# Shaping a minibinder for a bacterial lipocalin-like protein

The target is a bacterial lipocalin-like domain-containing protein.

Target sequence: MRRIFALFLLTLSLSCSSDDSDNDLPPDPYILEAIIGSWAYDQVTVNGEVFLYEHTEGCDKDLFQFYNQEGKEFDFEERYVSNCDICAECALTATNLKWQLNGDIIKLFFGEQLVTELQILEVDETQMRYYREFDIDDDGQIDEVKITSVPYDPYDEFD

Starting binder: RFFFLSRDRGRRRPPILVSLLRALLERAEEGEVEIYVYDDEDNPRPLPAEDVDDELREIVGSDTGYDDENDYSYIDGIDEDGERRTLEIIKRK

This is the structural model for those sequences.
């Protein structure tokens, strides 16, 4: 009886050892909690060169938000806030997506379409920073981009 | 110094919006989706992939959405004159 179980366990060990998905990392529990909130763009680093993010003067800052998921249709939002000559107030463009966290990488989805991945560099009470590779200036070359953002909740949507 | 979008693309666009627009354009160019633009009278017209960027430059405020049941996406916007500019992205066949 005992030797039969040992052989069975050894066989299971061999069959279990190898091959599962590299995209199924459990979420980092600190990041999972810390990203929830509203974040204004502050700096953009492009290939090691640092720029201030340009917001629209006289309007609220451009921002992005992570919500707790709880069955929502969307749980990520990026807001672009700009002047509008014919509007009573600044115009808002909202980009609504779903987020998933695999380890320290956030994946953003529009339906089933992967839009982009954000590698979290730092997130705490004072800043949220992420890294990605994409052609940010549309010159045909992929850039190494870091975003530095700061807490900013002008609509009081988070406690 | 400040970060600027190229003048060839027009207005500043924040990074995640840029990524979404590029993903949608790629799908349209590959024939995976069809894009339609609607006027104030809800009359659709097809929007070729090469015209999408110019159409999006006319939008000054918008909201995006996705209908899981019908597998279509939309950008519901207004232009600088306050006129409706709505794009629907429909999975082909």
């Amino acid at each position: 009886m005992r030797r039969i179980f040992a052989l069975f366990l050894l066989t299971l060990s061999l069959s279990c050892s190898s091959d599962d998905s590299d995209n199924d990392l459990p979420p980092d529990p600190y990041i999972l909690e810390a990203i929830i909130g509203s974040w204004a763009y502050d700096q953009v680093t492009v290939n090691g060169e640092v720029f201030l993010y340009e917001h629209t003067e006289g309007c609220d800052k451009d921002l992005f938000q992570f919500y707790n998921q709880e069955g929502k249709e969307f749980d990520f939002e990026e807001r672009y806030v700009s002047n509008c000559d014919i509007c009573a107030e600044c115009a808002l463009t909202a980009t609504n997506l779903k987020w998933q966290l695999n380890g320290d990488i956030i994946k953003l989805f529009f339906g089933e379409q992967l839009v982009t991945e954000l590698q979290i560099l730092e997130v705490d009470e004072t800043q949220m920073r992420y890294y990605r590779e994409f052609d940010i200036d549309d010159d045909g070359q992929i850039d190494e981009v870091k975003i530095t953002s700061v807490p900013y909740d002008p609509y009081d949507e988070f406690d | 110094r400040f970060f600027f979008l190229s003048r060839d693309r027009g207005r500043r666009r924040p990074p995640i919006l840029v990524s979404l627009l590029r993903a949608l354009l790629e799908r349209a160019e590959e024939g995976e989706v069809e894009i339609y633009v609607y006027d104030d009278e809800d009359n659709p017209r097809p929007l070729p992939a090469e015209d999408v960027d110019d159409e999006l430059r006319e939008i000054v405020g918008s909201d995006t959405g996705y209908d899981d049941e019908n597998d279509y996406s939309y950008i519901d916007g207004i232009d600088e004159d306050g006129e409706r500019r709505t794009l629907e992205i429909i999975k082909r066949k």

Every structure and change in binding described here is predicted, not measured.

## The binder's strands and second helix

Trial 1. You need a binder at least as good as the parent sequence, meaning the best design so far. Does the binder mutation S62H clear that bar?

Prediction: Yes, it roughly matches the parent, which stays in place. On strand 3, histidine trades a hydrogen bond to target T93 for packing and keeps the backbone pairing with target A94.

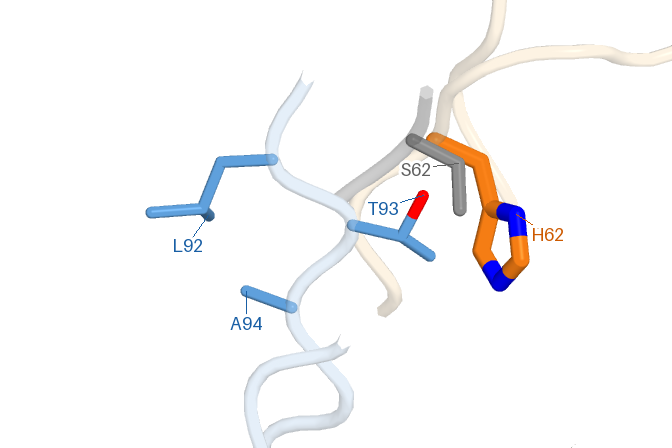
S62H beside target L92, T93 and A94, with the old side chain gray, the new one orange and target residues blue. These views use one predicted model apiece and draw its polar contacts as dashes; the discussion ignores those that don't recur across predictions.

Trial 2. Imagine S62V instead. How would affinity compare?

Prediction: Roughly unchanged, so the parent stays. Valine leans on target T95 and also pairs with target A94, a backbone bond that needs no particular side chain.

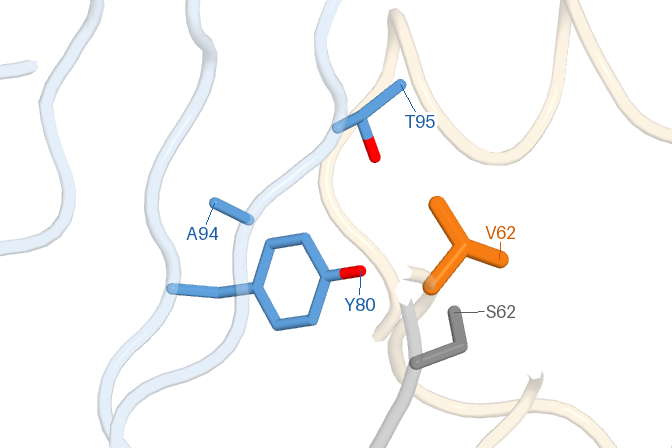
S62V near target Y80, A94 and T95, with the old binder overlaid on the new pose.

Trial 3. Would you keep L17Y/V60N/Y66M or drop it?

Prediction: Either way; binding hardly shifts, and the parent stays. Tyrosine adds contact with target T93 and methionine with target F110, while asparagine remains peripheral. Binder R1 loses its contacts, perhaps offsetting those gains.

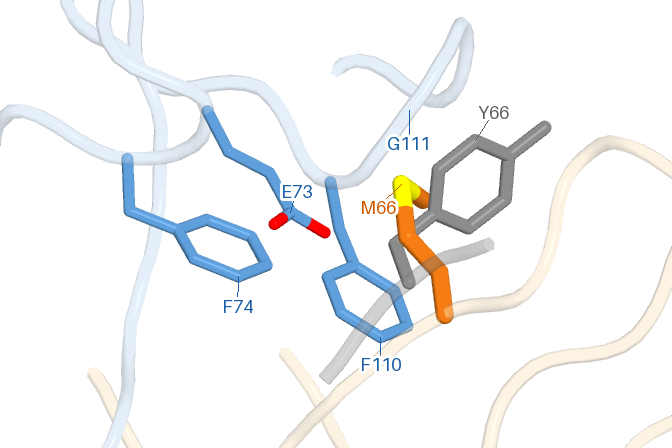
Y66M with target E73, F74, F110 and G111.

Trial 4. Does G61N at least match the parent sequence?

Prediction: Yes, it surpasses it and is carried forward. Glycine only grazed the target from strand 3. Asparagine rests against target A91 and hydrogen-bonds to the backbone of target L92, plausibly securing the strand.

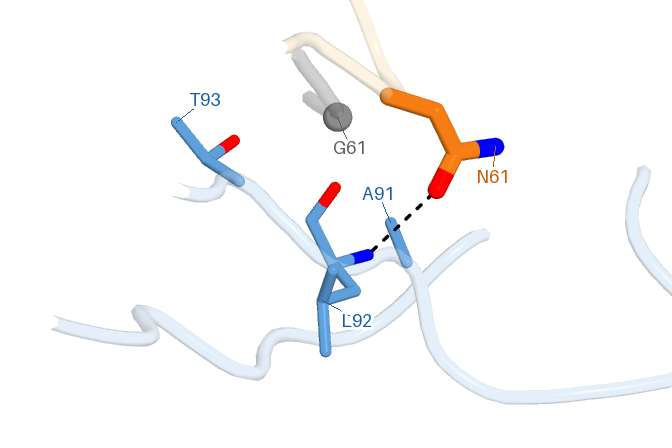
G61N with target A91, L92 and T93.

Trial 5. Suppose the only change is S73L. What happens to affinity?

Prediction: It falls. Both side chains touch target F110 from strand 4, so leucine gains no new partner. Binder L20 loses contact with target T95, but the cause of the decline is unclear.

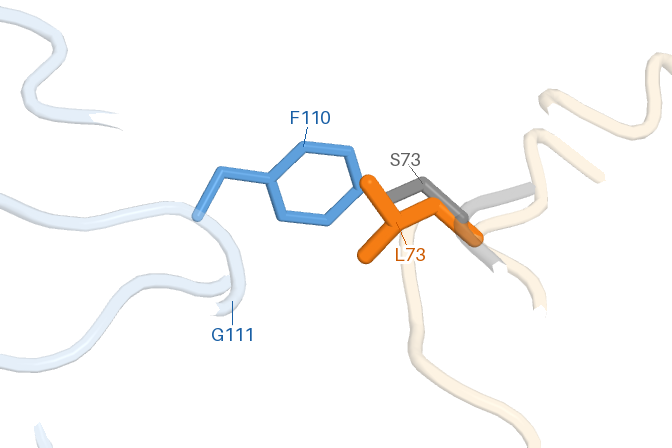
S73L with target F110 and G111.

Trial 6. Is S19D/E26A/N61G worth keeping?

Prediction: Drop it; binding suffers. On helix 2, aspartate turns a hydrogen bond with target R132 into a salt bridge, while position 26 has no steady contact either way. N61G undoes the earlier gain at target A91 and L92, a likely contributor, though not isolated here.

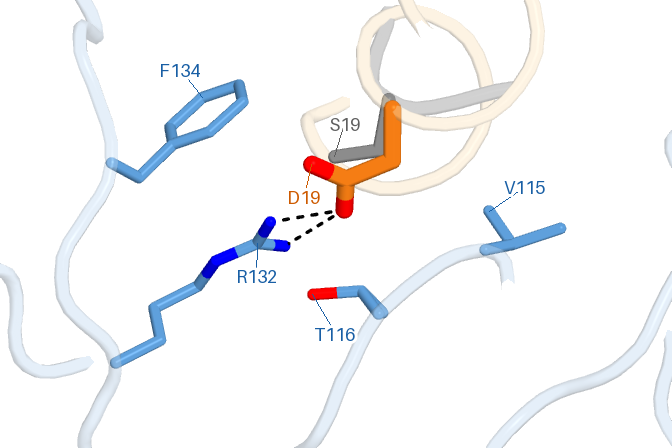
S19D with target V115, T116, R132 and F134.

Trial 7. With binder N61 in place, does S62V clear the bar?

Prediction: No, it falls short. Serine now pairs with the backbones of target L92 and A94. Valine keeps only the latter pairing, and binder T64 loses backbone bonds too. A once-neutral mutation seems to become costly when its neighbour changes how the strand sits.

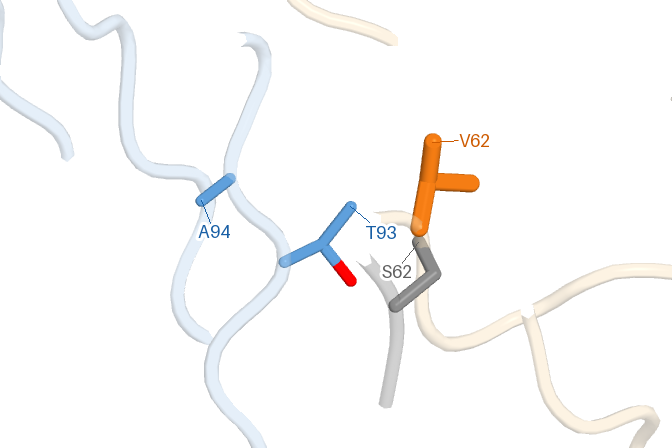
S62V with target T93 and A94.

Trial 8. How would affinity compare with R22Q alone?

Prediction: Lower than the parent's. Glutamine on helix 2 still hydrogen-bonds to the backbone of target D135, but loses arginine's packing there and its salt bridge to target D138. This acidic loop appears to favor a positive charge.

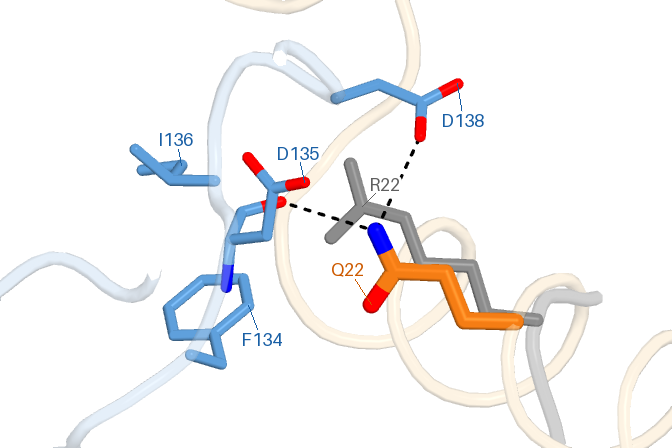
R22Q with target F134, D135, I136 and D138.

Trial 9. Would you keep or drop I16M/D63E/S73L?

Prediction: Keep it; binding improves, making this the parent sequence. On helix 2, flexible methionine retains isoleucine's contacts with target F76, E78 and L108 and also reaches L118. Binder E63 and L73 only skim the surface, while the pose shifts and binder Y66 engages target E73 and N96. Fuller hydrophobic packing may help, but no single mutation can take the credit.

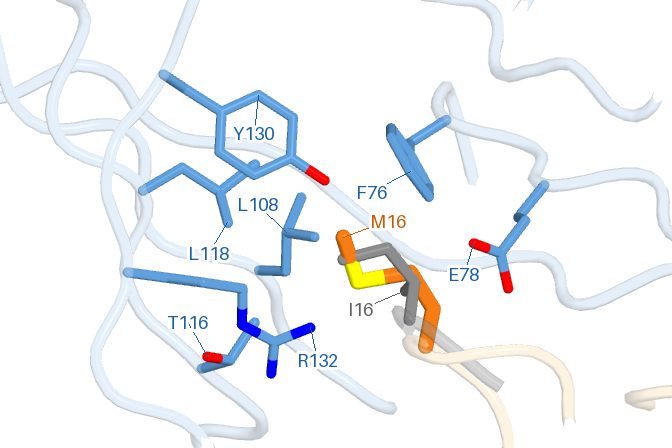
I16M with target F76, E78, L108, T116, L118, Y130 and R132.

## Around the loop leading into helix 2

Trial 10. Is P14Y at least as good as the parent sequence?

Prediction: Yes, it is better and becomes the parent. Proline in this loop lay against target Y80. Tyrosine instead meets target V44, F134, I136, V145 and I147. Covering this hydrophobic patch with a large ring probably outweighs the hydrogen bonds that binder R12 loses.

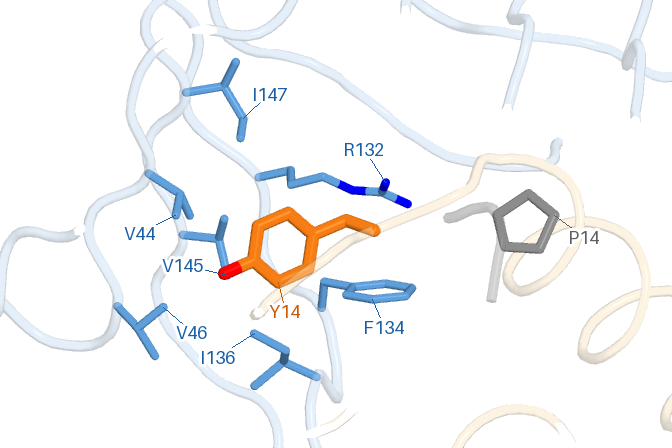
P14Y near target V44, V46, R132, F134, I136, V145 and I147, with the old binder overlaid on the new pose.

Trial 11. Imagine changing only M16H. How does affinity compare?

Prediction: Far lower. Methionine nestled among target F76, E78, L108, L118 and R132. A rigid, polar ring may suit this largely hydrophobic pocket poorly, but the modelled complex is too uncertain to reveal histidine's contacts.

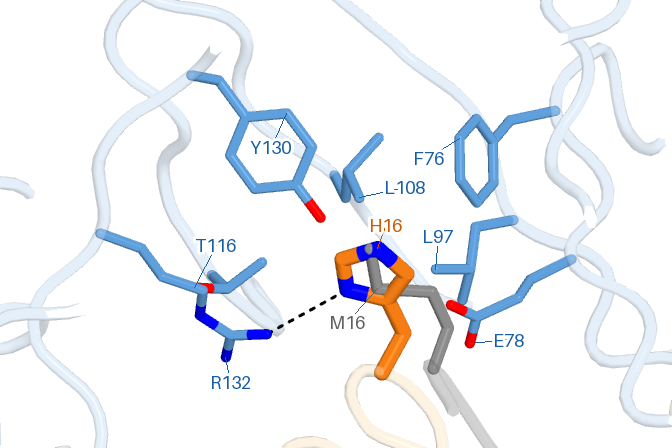
M16H with target F76, E78, L97, L108, T116, Y130 and R132.

Trial 12. Should M16I/T64Y/Y66S stay or go?

Prediction: Drop it; binding suffers greatly. The binder shifts, and isoleucine misses target L118 and R132. On strand 3, positions 64 and 66 lose all steady contact, including hydrogen bonds to the backbone of target N96 and packing against target F110. Both regions may contribute.

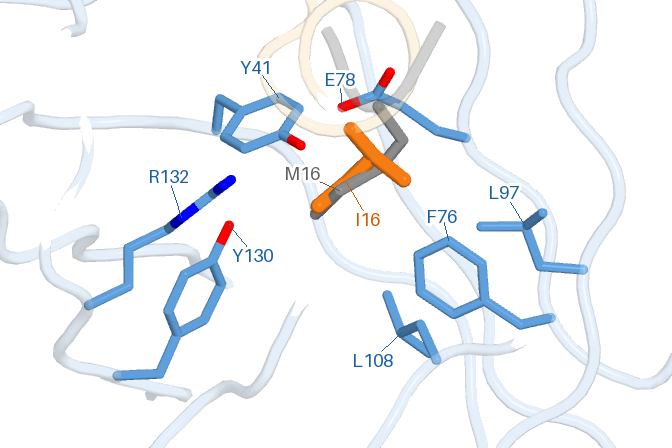
M16I with target Y41, F76, E78, L97, L108, Y130 and R132.

Trial 13. Does R13P/Y14G/E63Y meet the parent's standard?

Prediction: No, it falls far short. Proline forfeits arginine's salt bridge to target D62 and hydrogen bonds to target T56 and V81, while glycine gives up tyrosine's hydrophobic patch. The pose changes, and binder Y63's new contact with target N96 apparently cannot compensate.

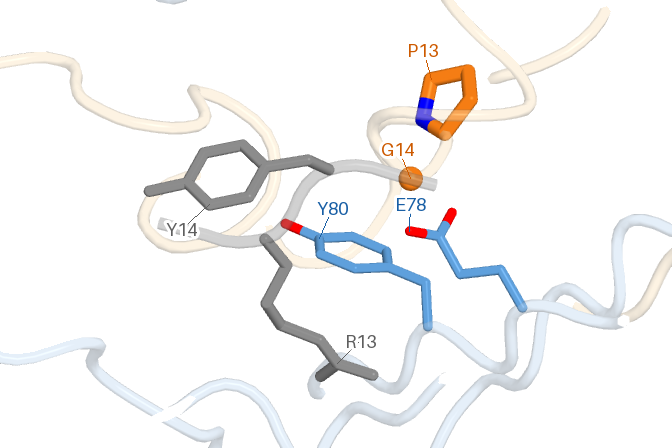
R13P/Y14G near target E78 and Y80, with the old binder overlaid on the new pose.

Trial 14. What would L20F alone do to affinity?

Prediction: Lower it sharply. Phenylalanine on helix 2 keeps leucine's contacts with target F110 and V115 and adds T95 and L97. However, binder Y66 loses its hold on target N96 and F110, suggesting that the extra bulk unsettles strand 3.

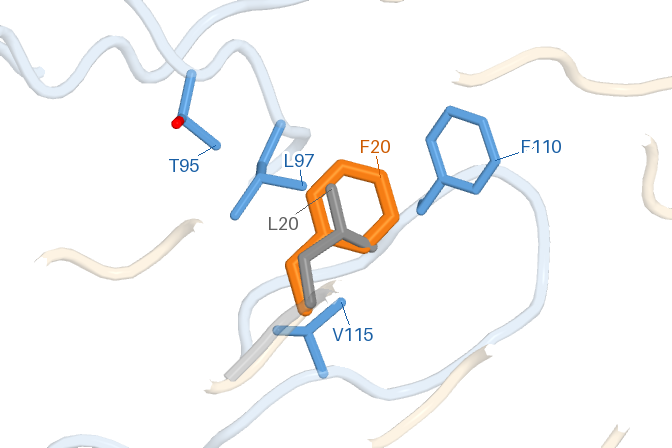
L20F with target T95, L97, F110 and V115.

Trial 15. Would you carry R12Y/Y14E/M16L forward?

Prediction: No; binding is much weaker. In a shifted pose, binder Y12 gains hydrophobic contacts, but E14 retains only target F134, and L16 loses target L118 and R132 while gaining T95. Placing a charge at the hydrophobic patch is one plausible cost.

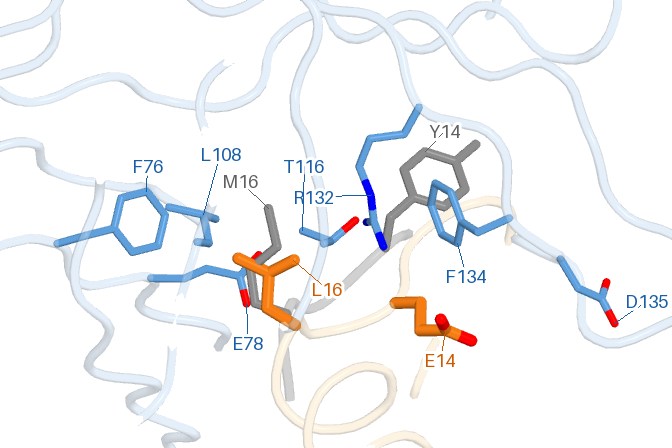
Y14E/M16L with target F76, E78, L108, T116, R132, F134 and D135.

Trial 16. Can L5F/L17A/S19A match the parent sequence?

Prediction: No, it misses by a wide margin. Position 5 on helix 1 moves from target D138 to Y80. The alanines surrender leucine's contact with target T93 and serine's hydrogen bond to target R132, possibly loosening helix 2.

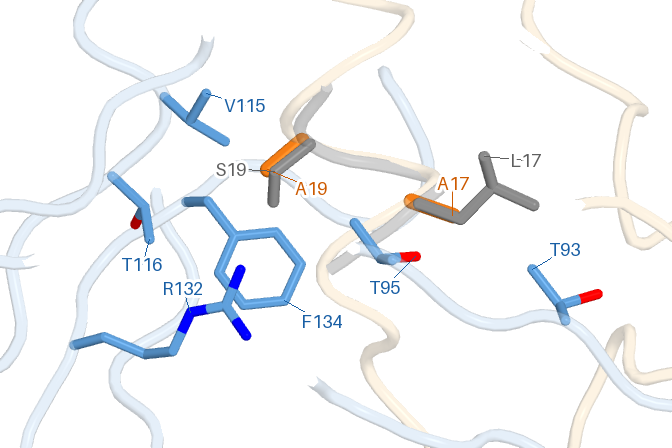
L17A/S19A with target T93, T95, V115, T116, R132 and F134.

## The rim along strands 3 and 4

Trial 17. Picture a binder differing only by V60K. How would its affinity compare?

Prediction: Far lower. Valine on strand 3 sits against target C84, whereas lysine merely brushes target A91. A compact side chain may fit better here, consistent with asparagine being tolerated in an earlier combination.

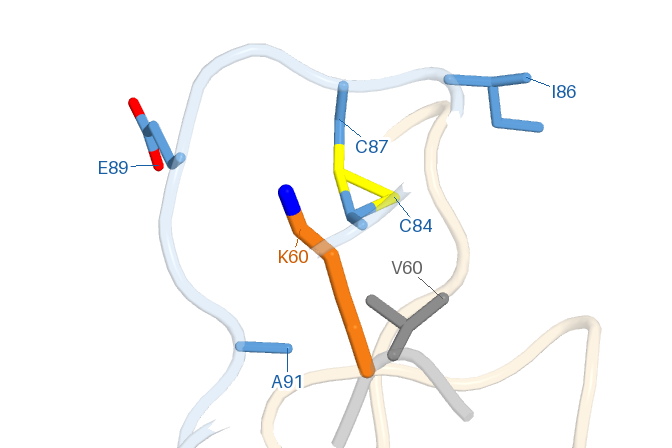
V60K with target C84, I86, C87, E89 and A91.

Trial 18. Would you keep L73D or drop it?

Prediction: Drop it; binding suffers badly. Leucine scarcely reached target F110, but aspartate presses a charge against that ring, and binder D68 ends up near the similarly charged target E73. Since serine also served here, charge is a likelier problem than polarity.

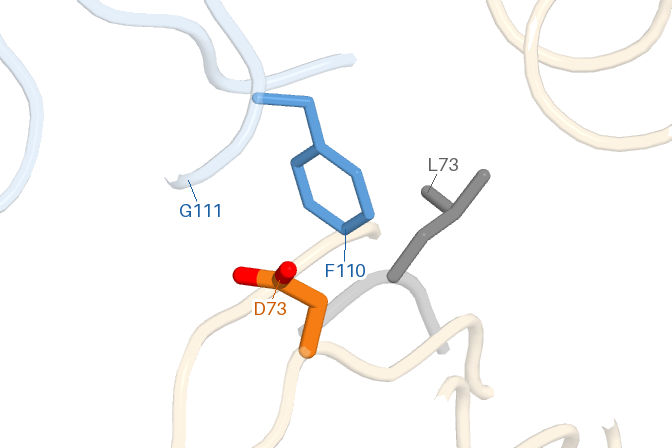
L73D near target F110 and G111, with the old binder overlaid on the new pose.

## The whole interface

The best design comes from trial 10 and carries P14Y/I16M/G61N/D63E/S73L. It is predicted to bind far better than the starting binder.

Final sequence: RFFFLSRDRGRRRYPMLVSLLRALLERAEEGEVEIYVYDDEDNPRPLPAEDVDDELREIVNSETGYDDENDYLYIDGIDEDGERRTLEIIKRK

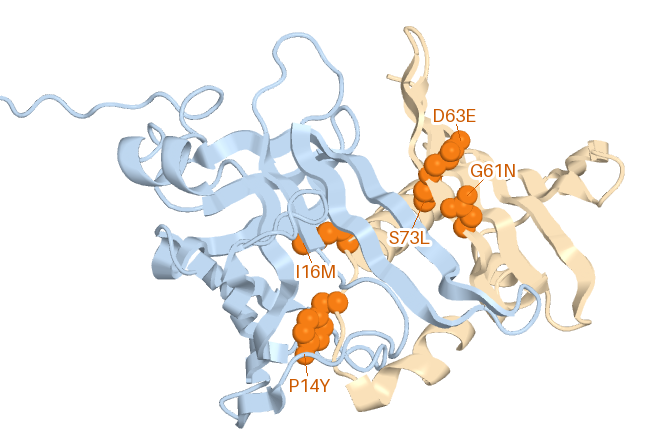
The final complex, with the target pale blue, the binder pale orange and side chains that differ from the start as orange spheres.

The predictions favor two hydrophobic anchors on the binder: an aromatic ring at 14 for the patch around target F134 and I136, and a long, flexible methionine at 16 reaching toward target L118. Around them, they favor binder R22 facing target D138, with leucine at 20 and compact valine at 60.

Combined mutations give less direct support for binder R13 facing target D62, a hydrogen-bonding side chain at 19 for target R132, and binder T64 and Y66 beside target N96 and F110. Asparagine at 61 helps when introduced, although its contacts do not persist in the final model, and serine beats valine next to it at 62.

The predictions argue against histidine at 16, extra bulk at 20, losing the positive charge at 22, lysine at 60, negative charge at 73, and combinations that strip the ring from 14. They favor judging each new contact by what it costs the rest of the interface.